# A nanobody against a Bacteroidota nicotinamidase

The surface that this nanobody covers on its target, a nicotinamidase from Bacteroidota, is made of several loops and parts of neighbouring helices. It offers aromatic and aliphatic side chains, exposed backbone and a scattering of charges.

Target sequence: MKSEKAVPVVVVVDMLYDFIDGTLACLNSESAVKEAVKFINKHDDMVVAYICDHHPSNHSSFTEFGGVWPPHCVQGTRGGSVHDSFYSEILNKNSRPQRGNLFLKGEDPLKEQYSGYEAVNSVNGTLDNYIKMHAADQGDGDVYVCGIATEFCINATVRDLADSGRRVYLISDALAYVEREGHEKILKELSHYKNVTII

Starting nanobody (VHH) sequence: QVQLQESGGGLVQAGGSLRLSCAASGTTASSLINGWYRQAPGKERELVAGISLLGYSGYADSVKSRFTISRDNAKNTVYLQMNSLKPEDTAVYYCAAKEPIATDYDYWGQGTQVTVSS

Modelled complex:
């Protein structure tokens, strides 16, 4: 059932321990987590969706299986868990990670899935449908995006959201990245979308 | 614009070694996923080795333990060290690169011939 009043969705991408202090730790990750939590608390009238890499142990992206990544975000591990700050420091309990707003990606061992656009929650609802549900009759819904990493999952997710026709607000202080130069390159590319605003 | 230039190919006896180099310009190689492909006459091009932005590397089974991919960020250059070469390694070797989320490799060098004689 669509919301009576349009409410933007904050999409938190892959703020998971393997990207913060684990096997694929990224630059700016702890600061980005803090900025994301601050943003969510400041805008407690927005709803939040969490996108989580959730790989089987035999995922083709891993070096043992010919990929270019170490094992990361393996199902059932701490590395695939959302940072504790989102559970302990978000004031509105409905905005904390929970069954209905956790969307999983990367579960097919044969497919690299950077984008959260087709991620699904525990009842096979998609991120796309979740955003639309909160948009009321005002189109496909506005989104705010933060997370890890600018060059990969953020890049792919923002492009998919923008291609769907949505207004996308990318929270630059709440981004972590593999490398500063690559991060800046991707931000410049994304800013060329007329419906993407870097805030 | 991104340009990739291979060097280091040539003729080598079986059991020998070669080191291929791929100099990048118009970009920083460390902001891309880099790979080496090879194509023998009459065969499809195959990925031999890849290296991620973080420096982790993966290899085709046929070259595991014999080939090593590496990157020197200061020289903006990607290398393929090929040891214990076999006649079946004879091919044109291409360096290639792709943007982080691209499905396909978009940037290609001209290729360098490696010939391994028995």
């Amino acid at each position: 059932m669509k919301s009576e009043k349009a409410v933007p969705v904050v999409v938190v991408v892959d703020m998971l321990y393997d990207f913060i202090d684990g096997t694929l730790a990224c630059l700016n990750s702890e600061s980005a987590v803090k900025e994301a939590v601050k943003f969510i608390n400041k805008h407690d009238d927005m709803v939040v969706a969490y996108i989580c890499d959730h790989h089987p142990s035999n995922h083709s992206s891993f070096t043992e299986f010919g990929g270019v990544w170490p094992p990361h975000c393996v199902q059932g591990t701490r590395g695939g868990s959302v940072h504790d700050s989102f559970y302990s420091e978000i004031l509105n309990k409905n905005s904390r990670p929970q069954r209905g707003n956790l969307f999983l990606k990367g579960e097919d061992p044969l497919k690299e899935q950077y984008s959260g656009y087709e991620a699904v929650n525990s009842v096979n609802g998609t991120l796309d449908n979740y955003i639309k549900m909160h948009a009321a009759d005002q189109g496909d819904g506005d989104v705010y995006v933060c997370g890890i990493a600018t060059e990969f999952c953020i890049n792919a997710t923002v492009r998919d959201l923008a291609d769907s026709g949505r207004r996308v607000y990318l929270i630059s202080d709440a981004l972590a990245y593999v490398e500063r130069e690559g991060h800046e390159k991707i931000l410049k590319e994304l800013s060329h979308y007329k419906n993407v605003t870097i805030i | 614009q991104v340009q990739l230039q291979e060097s280091g190919g040539g003729l080598v006896q079986a059991g020998g070694s070669l080191r291929l180099s791929c100099a990048a310009s118009g970009t920083t190689a460390s902001s891309l996923i880099n790979g080496w492909y090879r194509q023998a006459p009459g065969k499809e091009r195959e990925l031999v080795a890849g290296i991620s932005l973080l420096g982790y590397s993966g290899y085709a089974d046929s070259v595991k333990s014999r080939f090593t991919i590496s990157r020197d960020n200061a020289k903006n250059t990607v290398y393929l060290q090929m040891n214990s070469l076999k006649p079946e390694d004879t091919a044109v070797y291409y360096c290639a690169a792709k943007e982080p989320i691209a499905t396909d490799y978009d940037y290609w060098g001209q290729g360098t011939q490696v010939t391994v004689s028995s």

Residues are numbered sequentially along each chain, with no antibody numbering scheme. All structures and outcomes here are computed, with the effect of each replacement inferred from a predicted interface and never measured. Every variant is compared with the parent sequence, the highest-ranking design up to that point.

## I51A and P100S

The variant combining I51A in CDR2 with P100S in CDR3 ranks lower than the parent sequence. Binder I51 only grazes target V68, whereas P100 rests against target E151 and F152. Serine gives up the nonpolar ring and backbone restraint of proline, and alanine may leave CDR2 less well supported. Either could matter, and the variant cannot be placed reliably on the target.

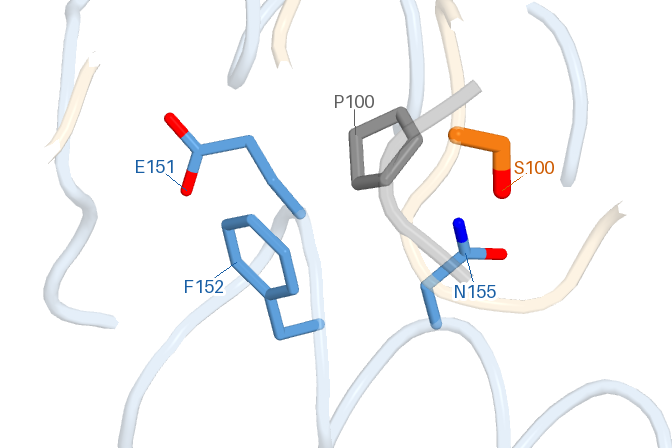
P100S near target E151, F152 and N155, with the variant overlaid on the parent's pose; the old side chain is gray, the new one orange and target residues blue. These views use one predicted model apiece and draw its polar contacts as dashes; a bond that most other predictions lack is treated as absent in the text.

## I101Q

I101Q, in CDR3, is expected to reduce affinity. The parent's isoleucine nestles among target Y114, F152, N155 and A156, a largely nonpolar setting. With glutamine, the prediction finds no dependable binding arrangement. A plausible reason is that an amide is costly to bury without suitable hydrogen-bond partners.

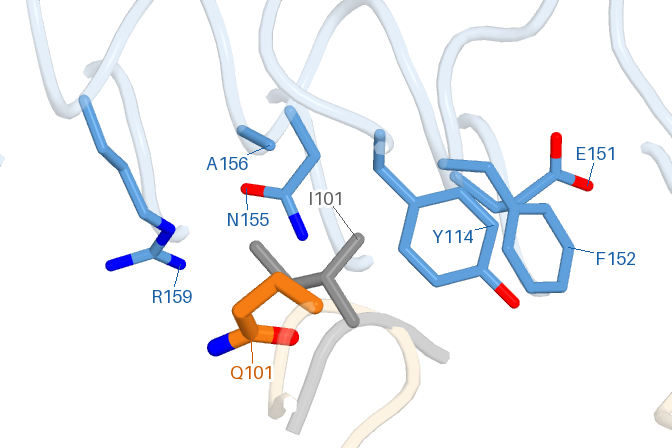
I101Q with target Y114, E151, F152, N155, A156 and R159.

## P100I

Predicted affinity is lower with P100I. Isoleucine keeps this CDR3 position hydrophobic, yet the fit of proline against target E151 and F152 gives way to an uncertain placement. This suggests that hydrophobicity alone is insufficient, and that the compact ring or its hold on the backbone matters.

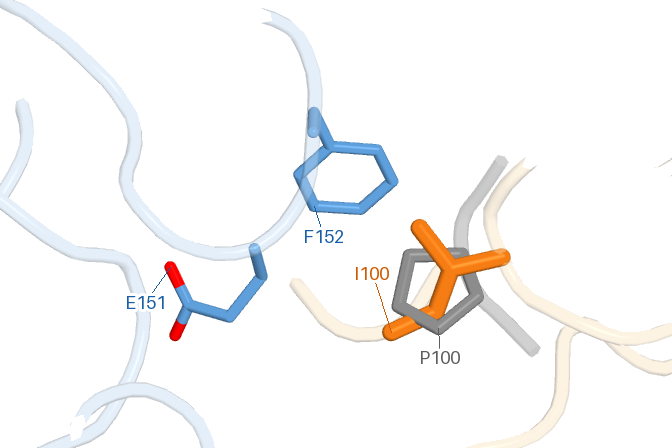
P100I beside target E151 and F152.

## T28R and S57N

With T28R in CDR1 and S57N in CDR2, the ranking is essentially unchanged, and neither replacement is kept. Binder T28 hydrogen-bonds to target E181, but arginine merely brushes that glutamate despite its opposite charge. The hydrogen bond from binder S30 to target E179 also disappears. N57, like serine, only skims target T63 and G67. These CDR1 hydrogen bonds appear dispensable in this combination.

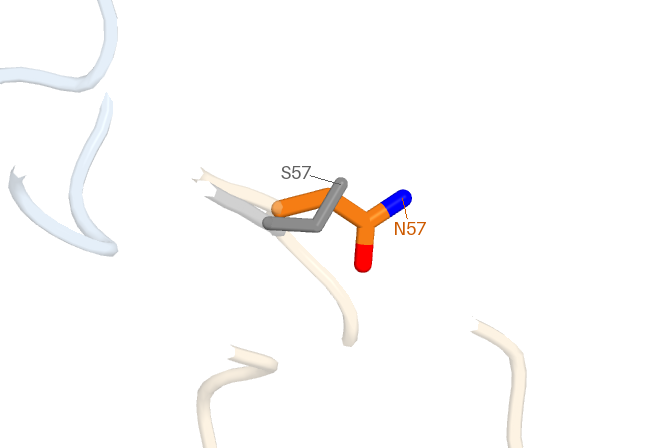
S57N, with no target residue near enough to draw.

## S57Q

On its own, S57Q ranks lower. The parent's serine has only glancing contact with target T63 and G67, yet the glutamine variant has no well-defined position on the target. The contacts do not explain this, especially since the slightly shorter asparagine is tolerated alongside T28R.

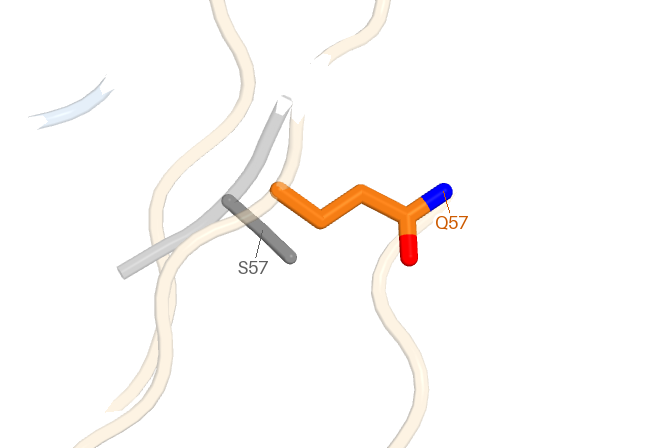
S57Q, with no target residue within drawing range.

## S57T and I101L

Together, S57T and I101L are expected to reduce affinity. Both look conservative, but the modelled complex becomes unreliable. Leucine branches farther from the backbone than isoleucine and may fit less well among target Y114, F152, N155 and A156. Position 57 has already shown some sensitivity, however, so the threonine could also be responsible.

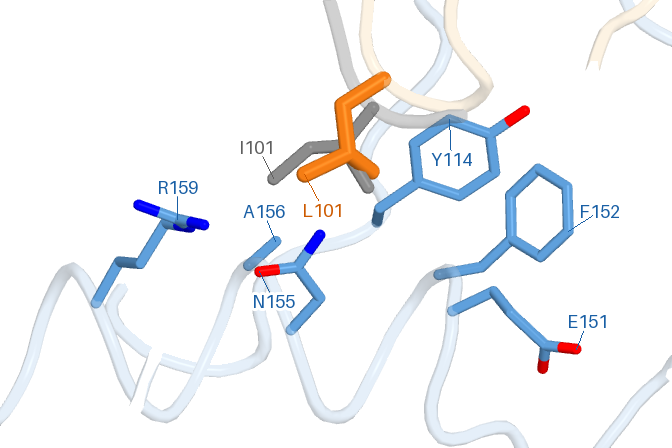
I101L with target Y114, E151, F152, N155, A156 and R159.

## G50H and Y56N

The CDR2 pair G50H and Y56N gives lower predicted affinity. In the parent, G50 lies just within reach of target V68, and Y56 leans on target P70. Histidine adds bulk where there was no side chain, while asparagine removes an aromatic face well suited to a proline ring. The variant's placement is uncertain, and the two effects cannot be separated.

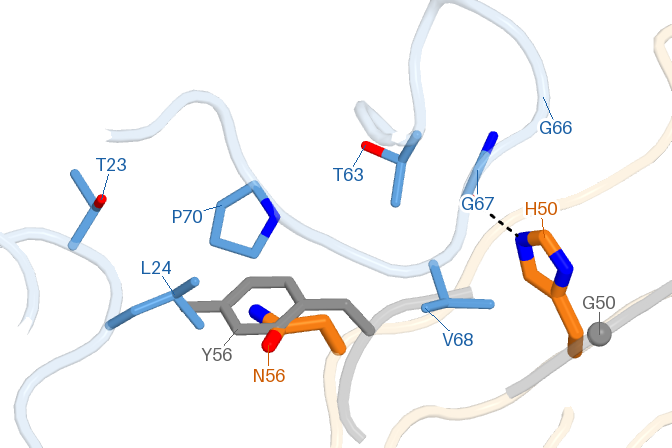
Y56N and G50H with target T23, L24, T63, G66, G67, V68 and P70.

## S52W and I101R

A variant carrying S52W and I101R ranks lower. Binder S52 sits against target V68 and W69 and hydrogen-bonds to the V68 backbone, a role that bulky tryptophan may struggle to fill. Arginine brings a long, charged side chain to the site that I101 occupies beside target Y114 and F152. No trustworthy arrangement emerges, and either replacement could be the cause.

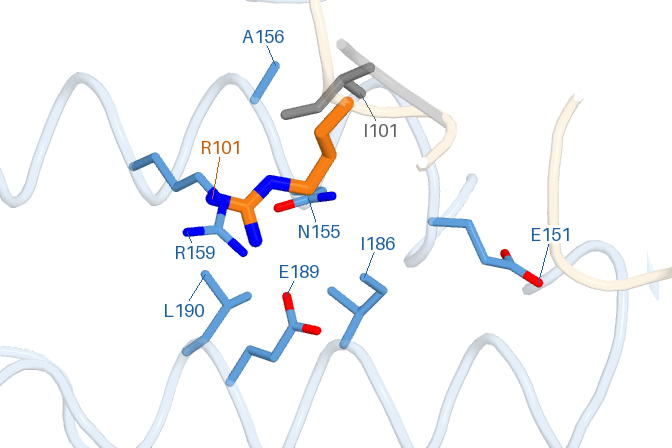
I101R, with the variant overlaid on the parent's pose, near target E151, N155, A156, R159, I186, E189 and L190.

## L53P and L54F

L53P and L54F, neighbours in CDR2, are together expected to enhance affinity, and this variant becomes the parent sequence. Binder F54 retains the leucine's contacts with target L24, W69 and V178 and also reaches C26. P53 stays against target F152 but lets go of V178, and the hydrogen bond from binder S30 to target E179 is lost.

The larger ring may fill this hydrophobic patch more completely, while proline may steady the loop. Since they arrive together, neither can be credited alone.

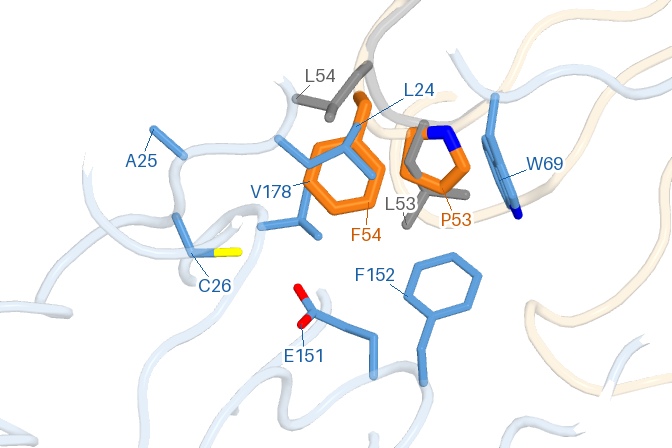
L54F and L53P with target L24, A25, C26, W69, E151, F152 and V178.

## S31K and I33F

Predicted affinity is much lower with S31K and I33F in CDR1. Binder S31 lightly touches target E179, G182 and K185, and I33 is at the fringe of target W69 and F152. Lysine could be repelled by K185 as readily as attracted by E179, and phenylalanine could crowd the target's aromatic rings. Both ideas remain conjecture, because the variant cannot be positioned with confidence.

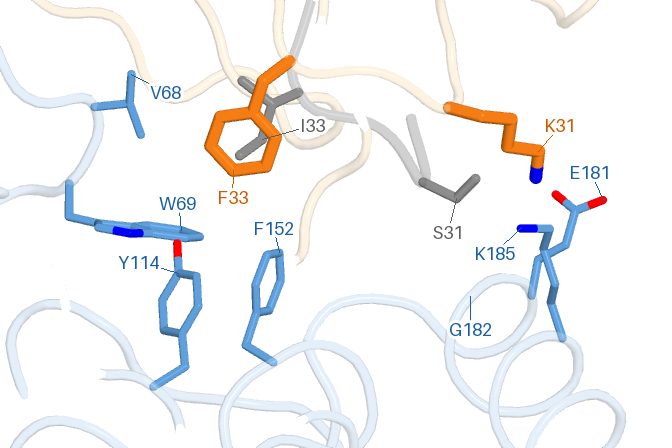
I33F and S31K with target V68, W69, Y114, F152, E181, G182 and K185.

## S52N

S52N, in CDR2, ranks far higher and is carried forward. In the current parent, the serine lies against target V68 and W69 but no longer shows the hydrogen bond it makes in the starting model. Asparagine keeps both contacts and restores the bond to the V68 backbone. Its amide reaches farther than a serine hydroxyl, which probably suits the spacing here. As this is a single replacement, the gain can be assigned to it.

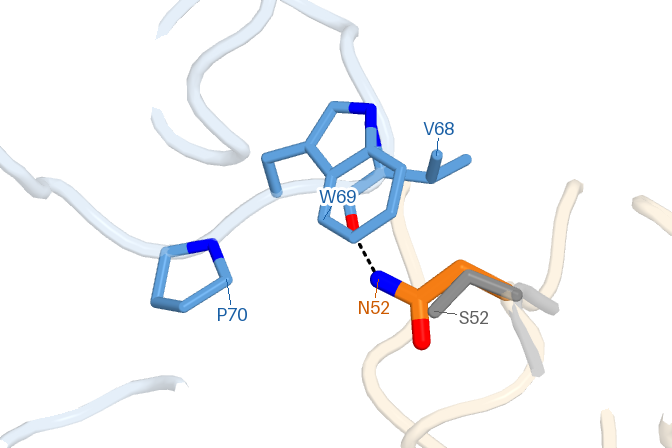
S52N with target V68, W69 and P70.

## T28S

T28S leaves predicted affinity about the same, so the parent keeps its threonine. Serine preserves the hydrogen bond from CDR1 to target E181 but loses the close side-chain packing against it. The threonine methyl group apparently contributes little.

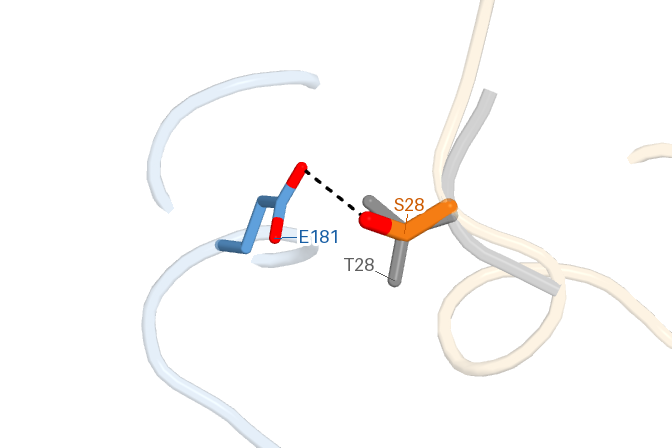
T28S beside target E181.

## A29V and S31I

The CDR1 replacements A29V and S31I rank higher as a pair, and both enter the parent sequence. Where binder S31 only skirts target E179 and G182, isoleucine settles against E179, E181 and G182. Even an acidic patch can accommodate a hydrophobic residue, because glutamate has a nonpolar stem and glycine leaves the backbone accessible.

Neither alanine nor valine at position 29 makes lasting contact with the target. I31 therefore offers the more visible explanation, although V29 could help by shaping the loop.

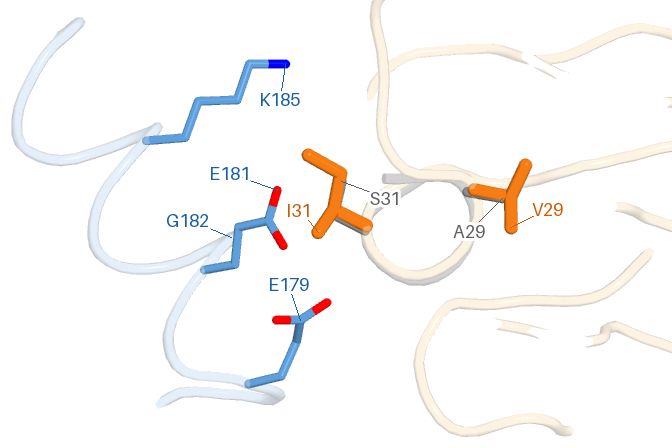
S31I and A29V with target E179, E181, G182 and K185.

## G58R and E99Q

Combining G58R in CDR2 with E99Q in CDR3 is expected to reduce affinity. Arginine turns a marginal contact into close packing with target T63, G67 and V68, and hydrogen-bonds to the backbone of G66 and G67. Binder I33 also gains contact with V68.

However, the salt bridge from binder E99 to target K185 becomes a hydrogen bond from neutral glutamine. Binder I31 also loses its packing against E181, as does N52 against V68. The lost charge pair, a shifted fit, or both may outweigh the new contacts.

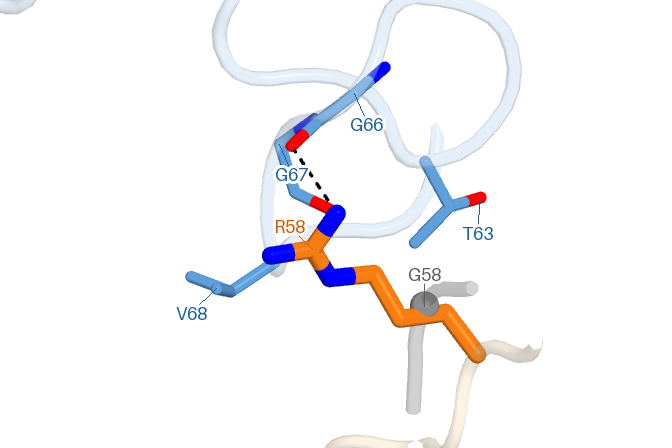
G58R with target T63, G66, G67 and V68.

## I33L and F54S

The variant with I33L and F54S ranks far lower. Binder F54 fills the patch formed by target L24, C26, W69 and V178, whereas serine hardly reaches L24, W69 and V178 and misses C26. Position 33 stays peripheral, with its light contacts shifting from target Y114 and F152 to V68 and F152. Binder I31 also loses its packing against target E179. Emptying the hydrophobic patch is the likeliest cause, though I33L may contribute.

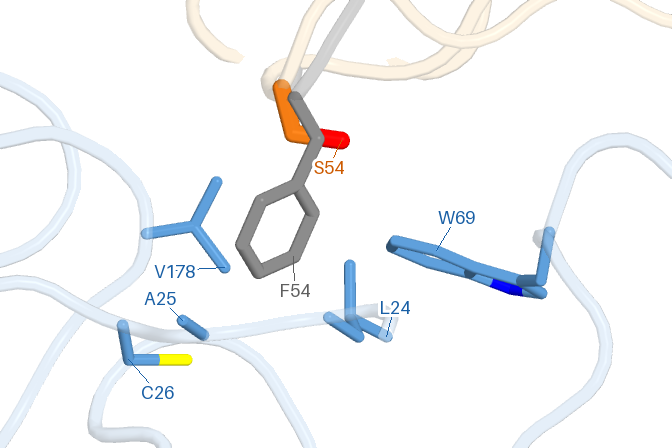
F54S with target L24, A25, C26, W69 and V178.

## The resulting design

The best design overall carries A29V, S31I, S52N, L53P and L54F. It ranks far higher than the starting nanobody, and its interface is predicted with confidence.

Final sequence: QVQLQESGGGLVQAGGSLRLSCAASGTTVSILINGWYRQAPGKERELVAGINPFGYSGYADSVKSRFTISRDNAKNTVYLQMNSLKPEDTAVYYCAAKEPIATDYDYWGQGTQVTVSS

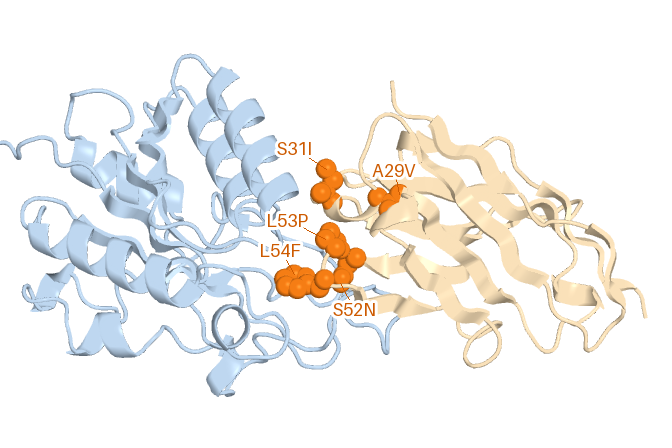
The final complex, with the target pale blue, the binder pale orange and side chains that differ from the start shown as orange spheres.

## What this target wants from a binder

In CDR2, the predictions favor a large hydrophobic residue at position 54, with phenylalanine covering target L24, C26, W69 and V178 and P53 beside it against F152. The clearest single gain is asparagine at 52, a compact polar side chain that reaches the target's V68 backbone. Binder Y56 is retained and, in the final model, rests on target L24 and P70 while hydrogen-bonding to the T23 backbone.

In CDR3, they favor keeping P100 against target E151 and F152, and the branched, nonpolar I101 among Y114, F152, N155 and A156. Binder E99 supplies a negative charge opposite target K185, though its value is not tested alone.

In CDR1, they favor hydrophobic I31, introduced with V29, against target E179, E181 and G182. Binder T28 and S30 hydrogen-bond to E181 and E179 in the final model, but these bonds appear less critical.

The predictions argue against glutamine at 57 or 101 and isoleucine at 100. With the caution due to paired replacements, they also discourage shrinking 54 or 56, placing bulky rings at 33, 50 or 52, and adding positive charge at 31 or 101.